The starting design is a nanobody modelled against a DUF3293 domain-containing protein from Ferrovibrio, touching it with all three CDR loops and part of its framework.

Target: MRGYRATTYAVTLPAKNHIDCEMLGLRLDENSPQADTFLKTVKAQSITCLNAWNPQSRVLNVTRNMAAHQRLRRDLAGYTALPHLGVPDRSTWRPEPGFAVLDLETEKAMALAQRHGQFGIVRYERGGIAELILTRLALK

Starting design: QLQLVESGGGLVQAGGSMRLSCAASGTIVNYLVGWHRQAPGKQRELVAKILAGLPFYDDSVKGRFTISRDNTKNTVYLQMNSLKVEDTAVYYCAALNIEDLPAEYWGQGTQVTVSS

Numbering is sequential along each chain, not by an antibody scheme. Binder residues L32, H36, L46, K49, A94 and L96 surround the target's W93, while binder E104 forms a salt bridge with the neighbouring R94. CDR2 rests against the target's strands.

Every structure, gain and loss here is a computational estimate, not a measurement. Each step makes substitutions in the parent sequence, the best binder so far, and only improvements carry forward.

Is binding preserved with V29->E and K49->N? In CDR1, V29 touches target I19 and C21. In CDR2, K49 lies against target W93 and hydrogen-bonds to the T92 backbone.

Prediction: No, it's reduced, and no reliable binding pose emerges. Asparagine may be too short to replace lysine, and glutamate brings charge to a nonpolar contact.

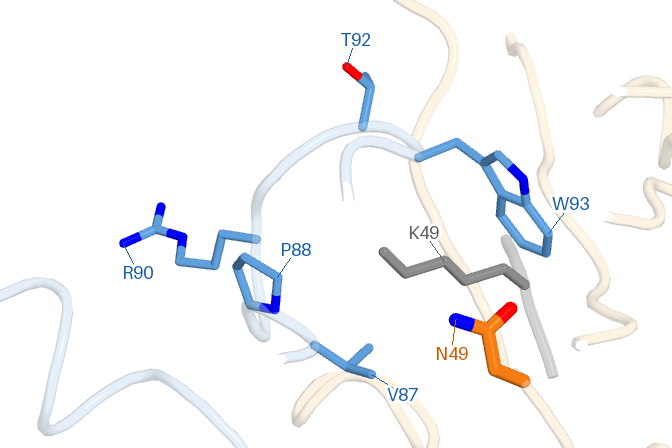
K49->N, with the old side chain gray, the new one orange, and target residues including T92 and W93 blue. Here and below, any dashes link polar atoms that lie close in one sampled model; the description keeps to bonds found in a majority of the models.

Do G34->E and A94->L compromise recognition of the target? Binder G34 grazes target W93, and binder A94 sits against it.

Prediction: Yes, recognition is compromised, and the binder's placement becomes uncertain. The larger side chains may crowd the tryptophan.

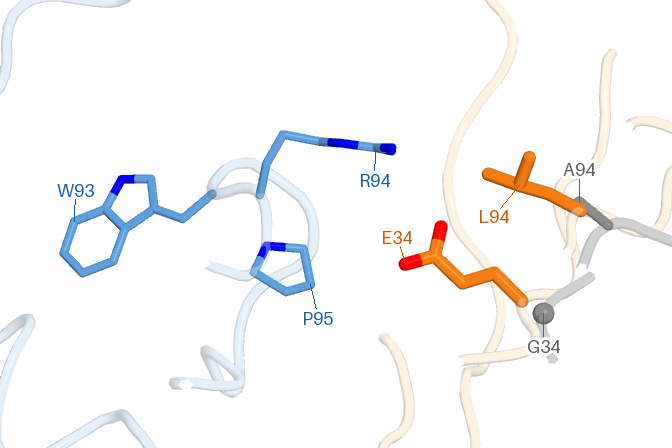
A94->L and G34->E beside target W93, R94 and P95.

Would G34->A and E104->R damage the interface? G34 borders target W93, and E104 in CDR3 pairs with target R94.

Prediction: Yes, binding likely suffers. There is no dependable structure to inspect, but a positive charge facing the target's arginine could turn attraction into repulsion.

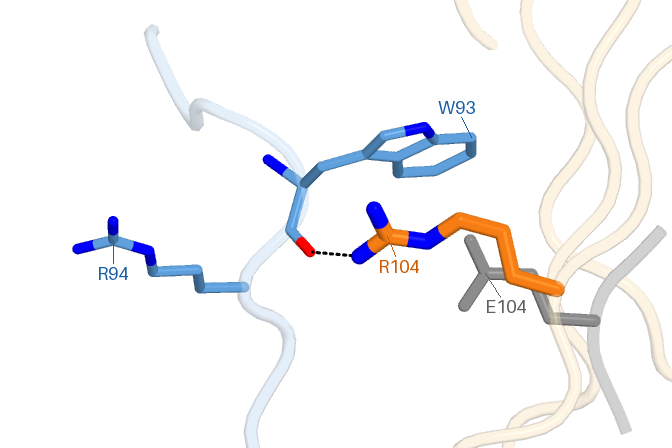
E104->R beside target W93 and R94.

Does binding survive K49->F and E104->Y, which replace the polar partners of target T92 and R94?

Prediction: It's reduced, and the complex cannot be modelled with confidence. Aromatic rings presumably cannot reproduce the bonds these charged side chains make.

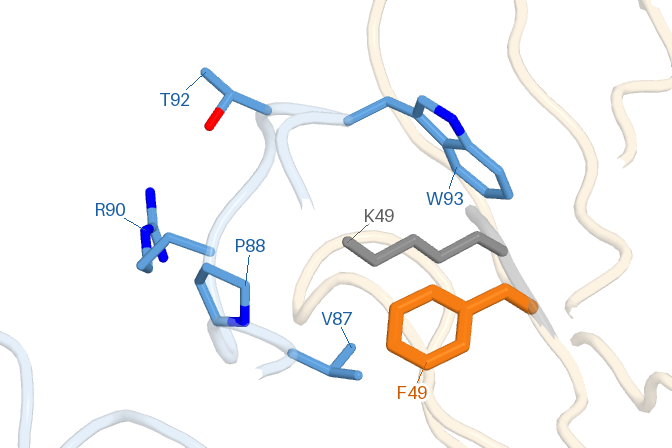
K49->F with target P88, T92 and W93.

Do L32->M and E99->D compromise recognition? L32 in CDR1 touches target W93 and P95, while E99 in CDR3 has no lasting contact.

Prediction: No, recognition improves, and both join the parent sequence. M32 keeps the same partners, D99 stays free of the target, and binder K49 gains a hydrogen bond to the W93 backbone. Flexible methionine may let that target loop settle, though either substitution could be responsible.

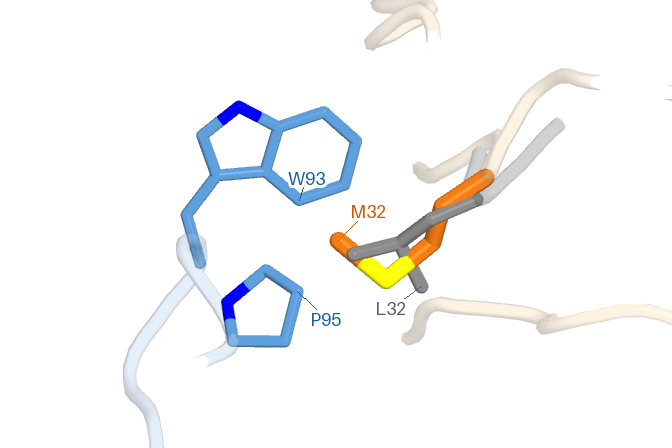
L32->M beside target W93 and P95.

Would A52->Y and A95->M harm the interface? A52 in CDR2 meets target C21 and M23, and A95 in CDR3 only brushes target W93.

Prediction: Yes, binding likely suffers, with no convincing pose. One or both sites may lack room for a large side chain.

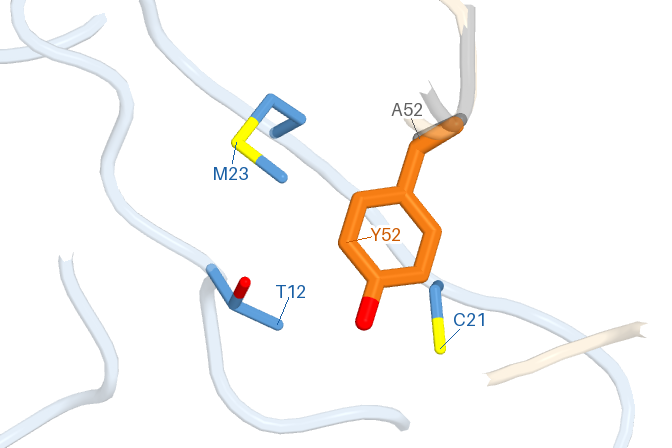
A52->Y with target T12, C21 and M23.

Is binding preserved in the N30->R variant? This CDR1 asparagine makes no consistent target contact.

Prediction: Preserved and improved, so R30 is kept. It reaches target C21 and binder V29 adds contact with target D20, although binder D58 loses its packing against target S91. This substitution earns the credit alone, plausibly through its longer reach.

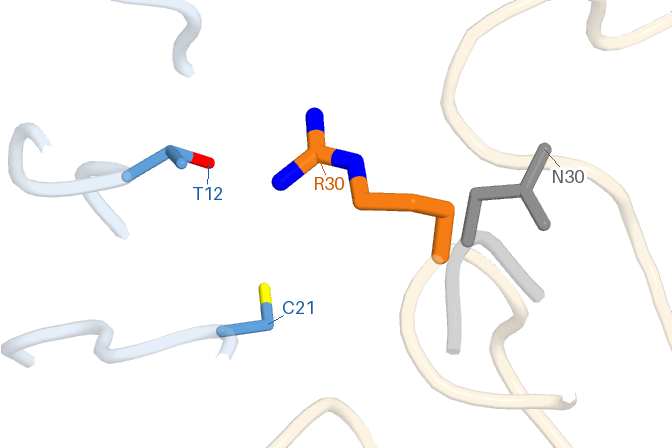
N30->R beside target T12 and C21.

Do G34->A and F56->E compromise recognition? G34 skims target W93, while F56 in CDR2 covers target T8 and V87.

Prediction: Yes, severely. A34 now meets W93, and E56 hydrogen-bonds to T8 but lies near the target's negative D89. Binder K49 trades its backbone bond with target T92 for one with P88. Repulsion and lost aromatic packing may outweigh the additions.

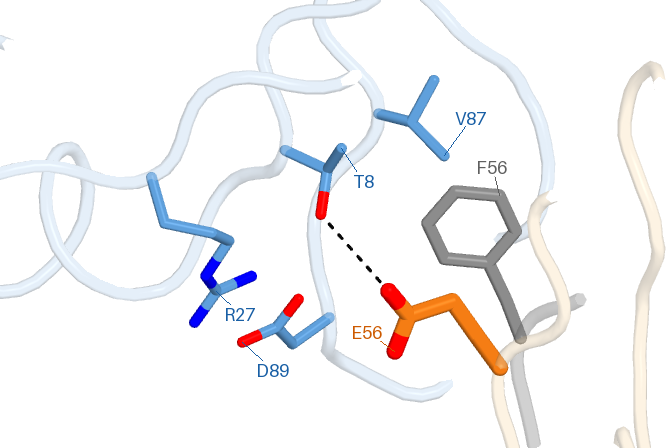
F56->E with target T8, V87 and D89.

Would V29->D and L96->F damage the interface? V29 touches target I19, D20 and C21, and L96 in CDR3 lies along target W93, R94 and P95.

Prediction: Yes, binding likely suffers greatly, leaving no trustworthy pose. Aspartate may be repelled by target D20, and phenylalanine may fit poorly beside W93.

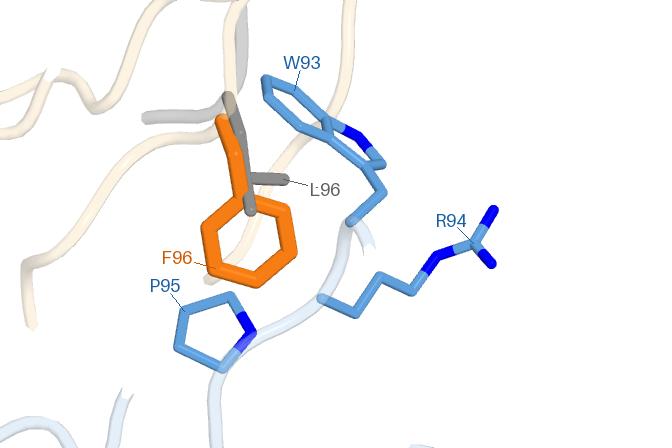
L96->F beside target W93, R94 and P95.

Is binding preserved with R30->K and K49->R? R30 touches target C21, and K49 holds target T92 and W93.

Prediction: No, it's sharply reduced. K30 touches target T12 and C21, while R49 stays against W93 but bonds to the P88 backbone instead of T92. Among other shifts, binder F56 leaves target T8 and V87 for D89 and R90. Both charges are conserved, which suggests that side-chain geometry matters.

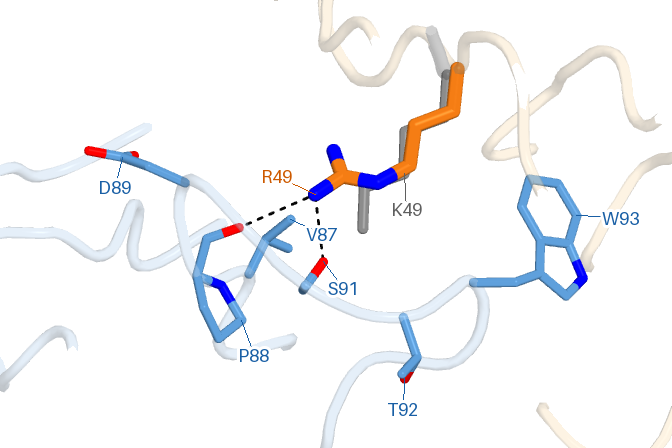
K49->R with target P88, T92 and W93.

Do L54->F and A94->G impair recognition? L54 in CDR2 lightly brushes target A10, M23, L24 and G25, while binder A94 supports target W93.

Prediction: Yes, recognition is compromised. F54 packs against M23, L24 and G25, and binder E104 and W106 gain contacts with W93, but G94 hardly reaches it. Losing alanine's methyl group may cost more than the new contacts return.

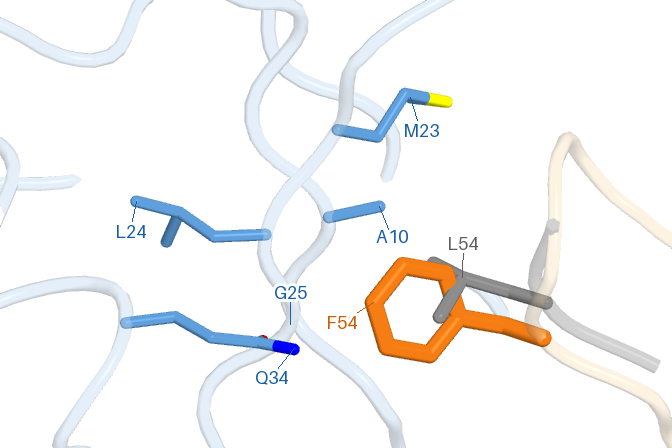
L54->F with target A10, M23, L24 and G25.

Would A52->S and L101->F damage the interface? A52 touches target C21 and M23. In CDR3, L101 meets target P97 and bonds through its backbone to target R94.

Prediction: No, binding likely benefits, and both are kept. S52 hydrogen-bonds to the C21 backbone, F101 adds target L85 and P95 to leucine's contacts, and binder E104 gains a hydrogen bond to target W93. Both the small hydroxyl and the broader ring could contribute.

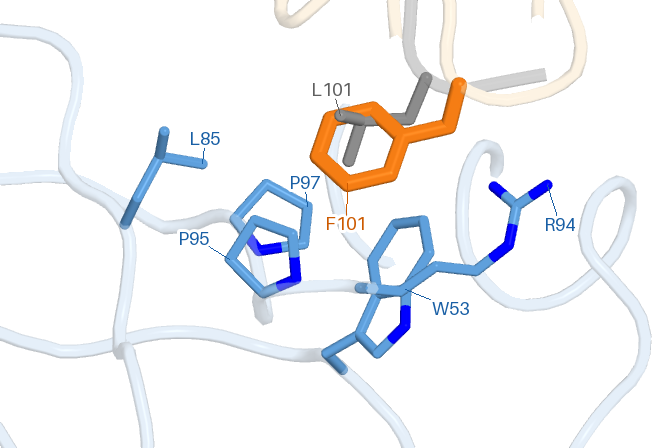
L101->F among target W53, L85, R94, P95 and P97.

Is binding preserved with G53->K and P102->A? G53 in CDR2 has no stable target partner, and P102 in CDR3 touches target V62.

Prediction: Preserved and improved, so both enter the parent sequence. Neither new residue keeps a hold on the target, so the contacts do not explain the gain.

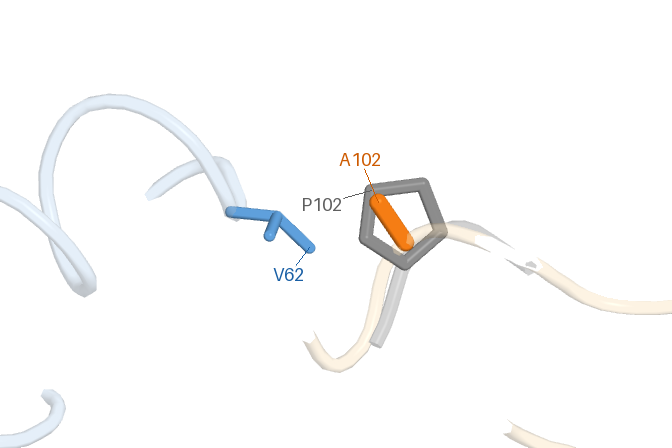
P102->A with target V62.

Do S52->A and L96->I compromise recognition? S52 bonds to the target's C21 backbone and touches M23, while L96 rests on target W93 and R94.

Prediction: Yes, recognition weakens. Both new residues keep those neighbours, but alanine cannot make the side-chain hydrogen bond. That loss, or isoleucine's different branching, may be the cause.

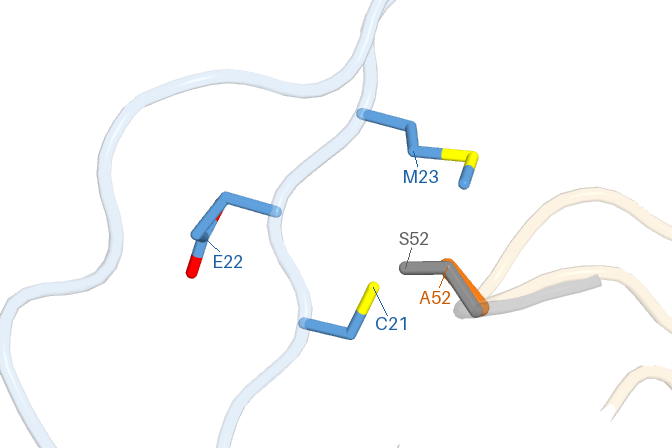
S52->A beside target C21, E22 and M23.

Would L96->I and I98->Y harm the interface? In CDR3, L96 contacts target W93 and R94, and I98 contacts target L85.

Prediction: Yes, binding likely suffers badly. I96 keeps the same partners and Y98 adds target C21 and M23, but binder K49 loses its bond to the W93 backbone. The altered shapes may disturb how that target loop sits.

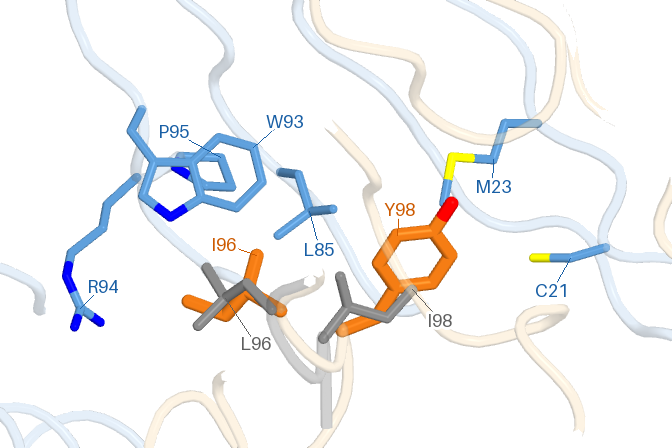
I98->Y and L96->I with target C21, M23, L85, W93 and R94.

The best design carries N30->R, L32->M, A52->S, G53->K, E99->D, L101->F and P102->A. It is predicted to be far better than the start, with a confidently modelled interface.

Final design: QLQLVESGGGLVQAGGSMRLSCAASGTIVRYMVGWHRQAPGKQRELVAKILSKLPFYDDSVKGRFTISRDNTKNTVYLQMNSLKVEDTAVYYCAALNIDDFAAEYWGQGTQVTVSS

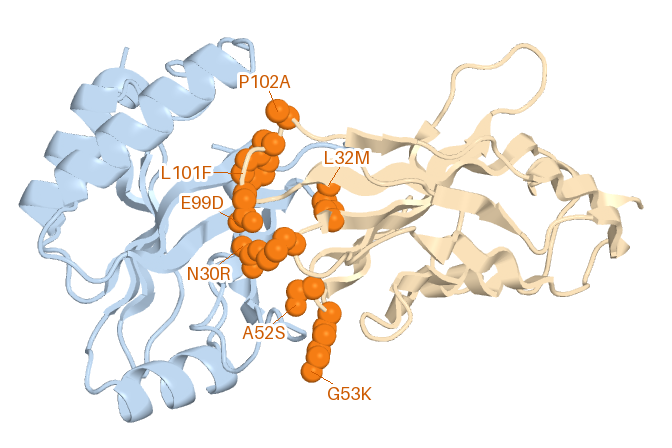
The final complex, with the target pale blue, the binder pale orange and side chains that differ from the start as orange spheres.

The predictions favor a snug pocket for target W93, lined by binder M32, H36, L46, A94 and L96, with glycine left at 34. Lysine at binder position 49 holds that loop's backbone, and glutamate at 104 pairs with target R94. The target's strands suit the binder's hydrophobic L51 and I98 and aromatic F56 and F101. Near target I19 and C21, the favored binder residues are nonpolar V29, long R30 and small, hydrogen-bonding S52.

The predictions argue against acidic residues at binder positions 29 and 56, added bulk at 52, 94, 96 and 98, and replacing K49 or E104. Even conservative swaps and extra contacts can accompany a predicted loss. Only N30->R is tested alone, so the other preferences are inferences from paired substitutions and modelled contacts.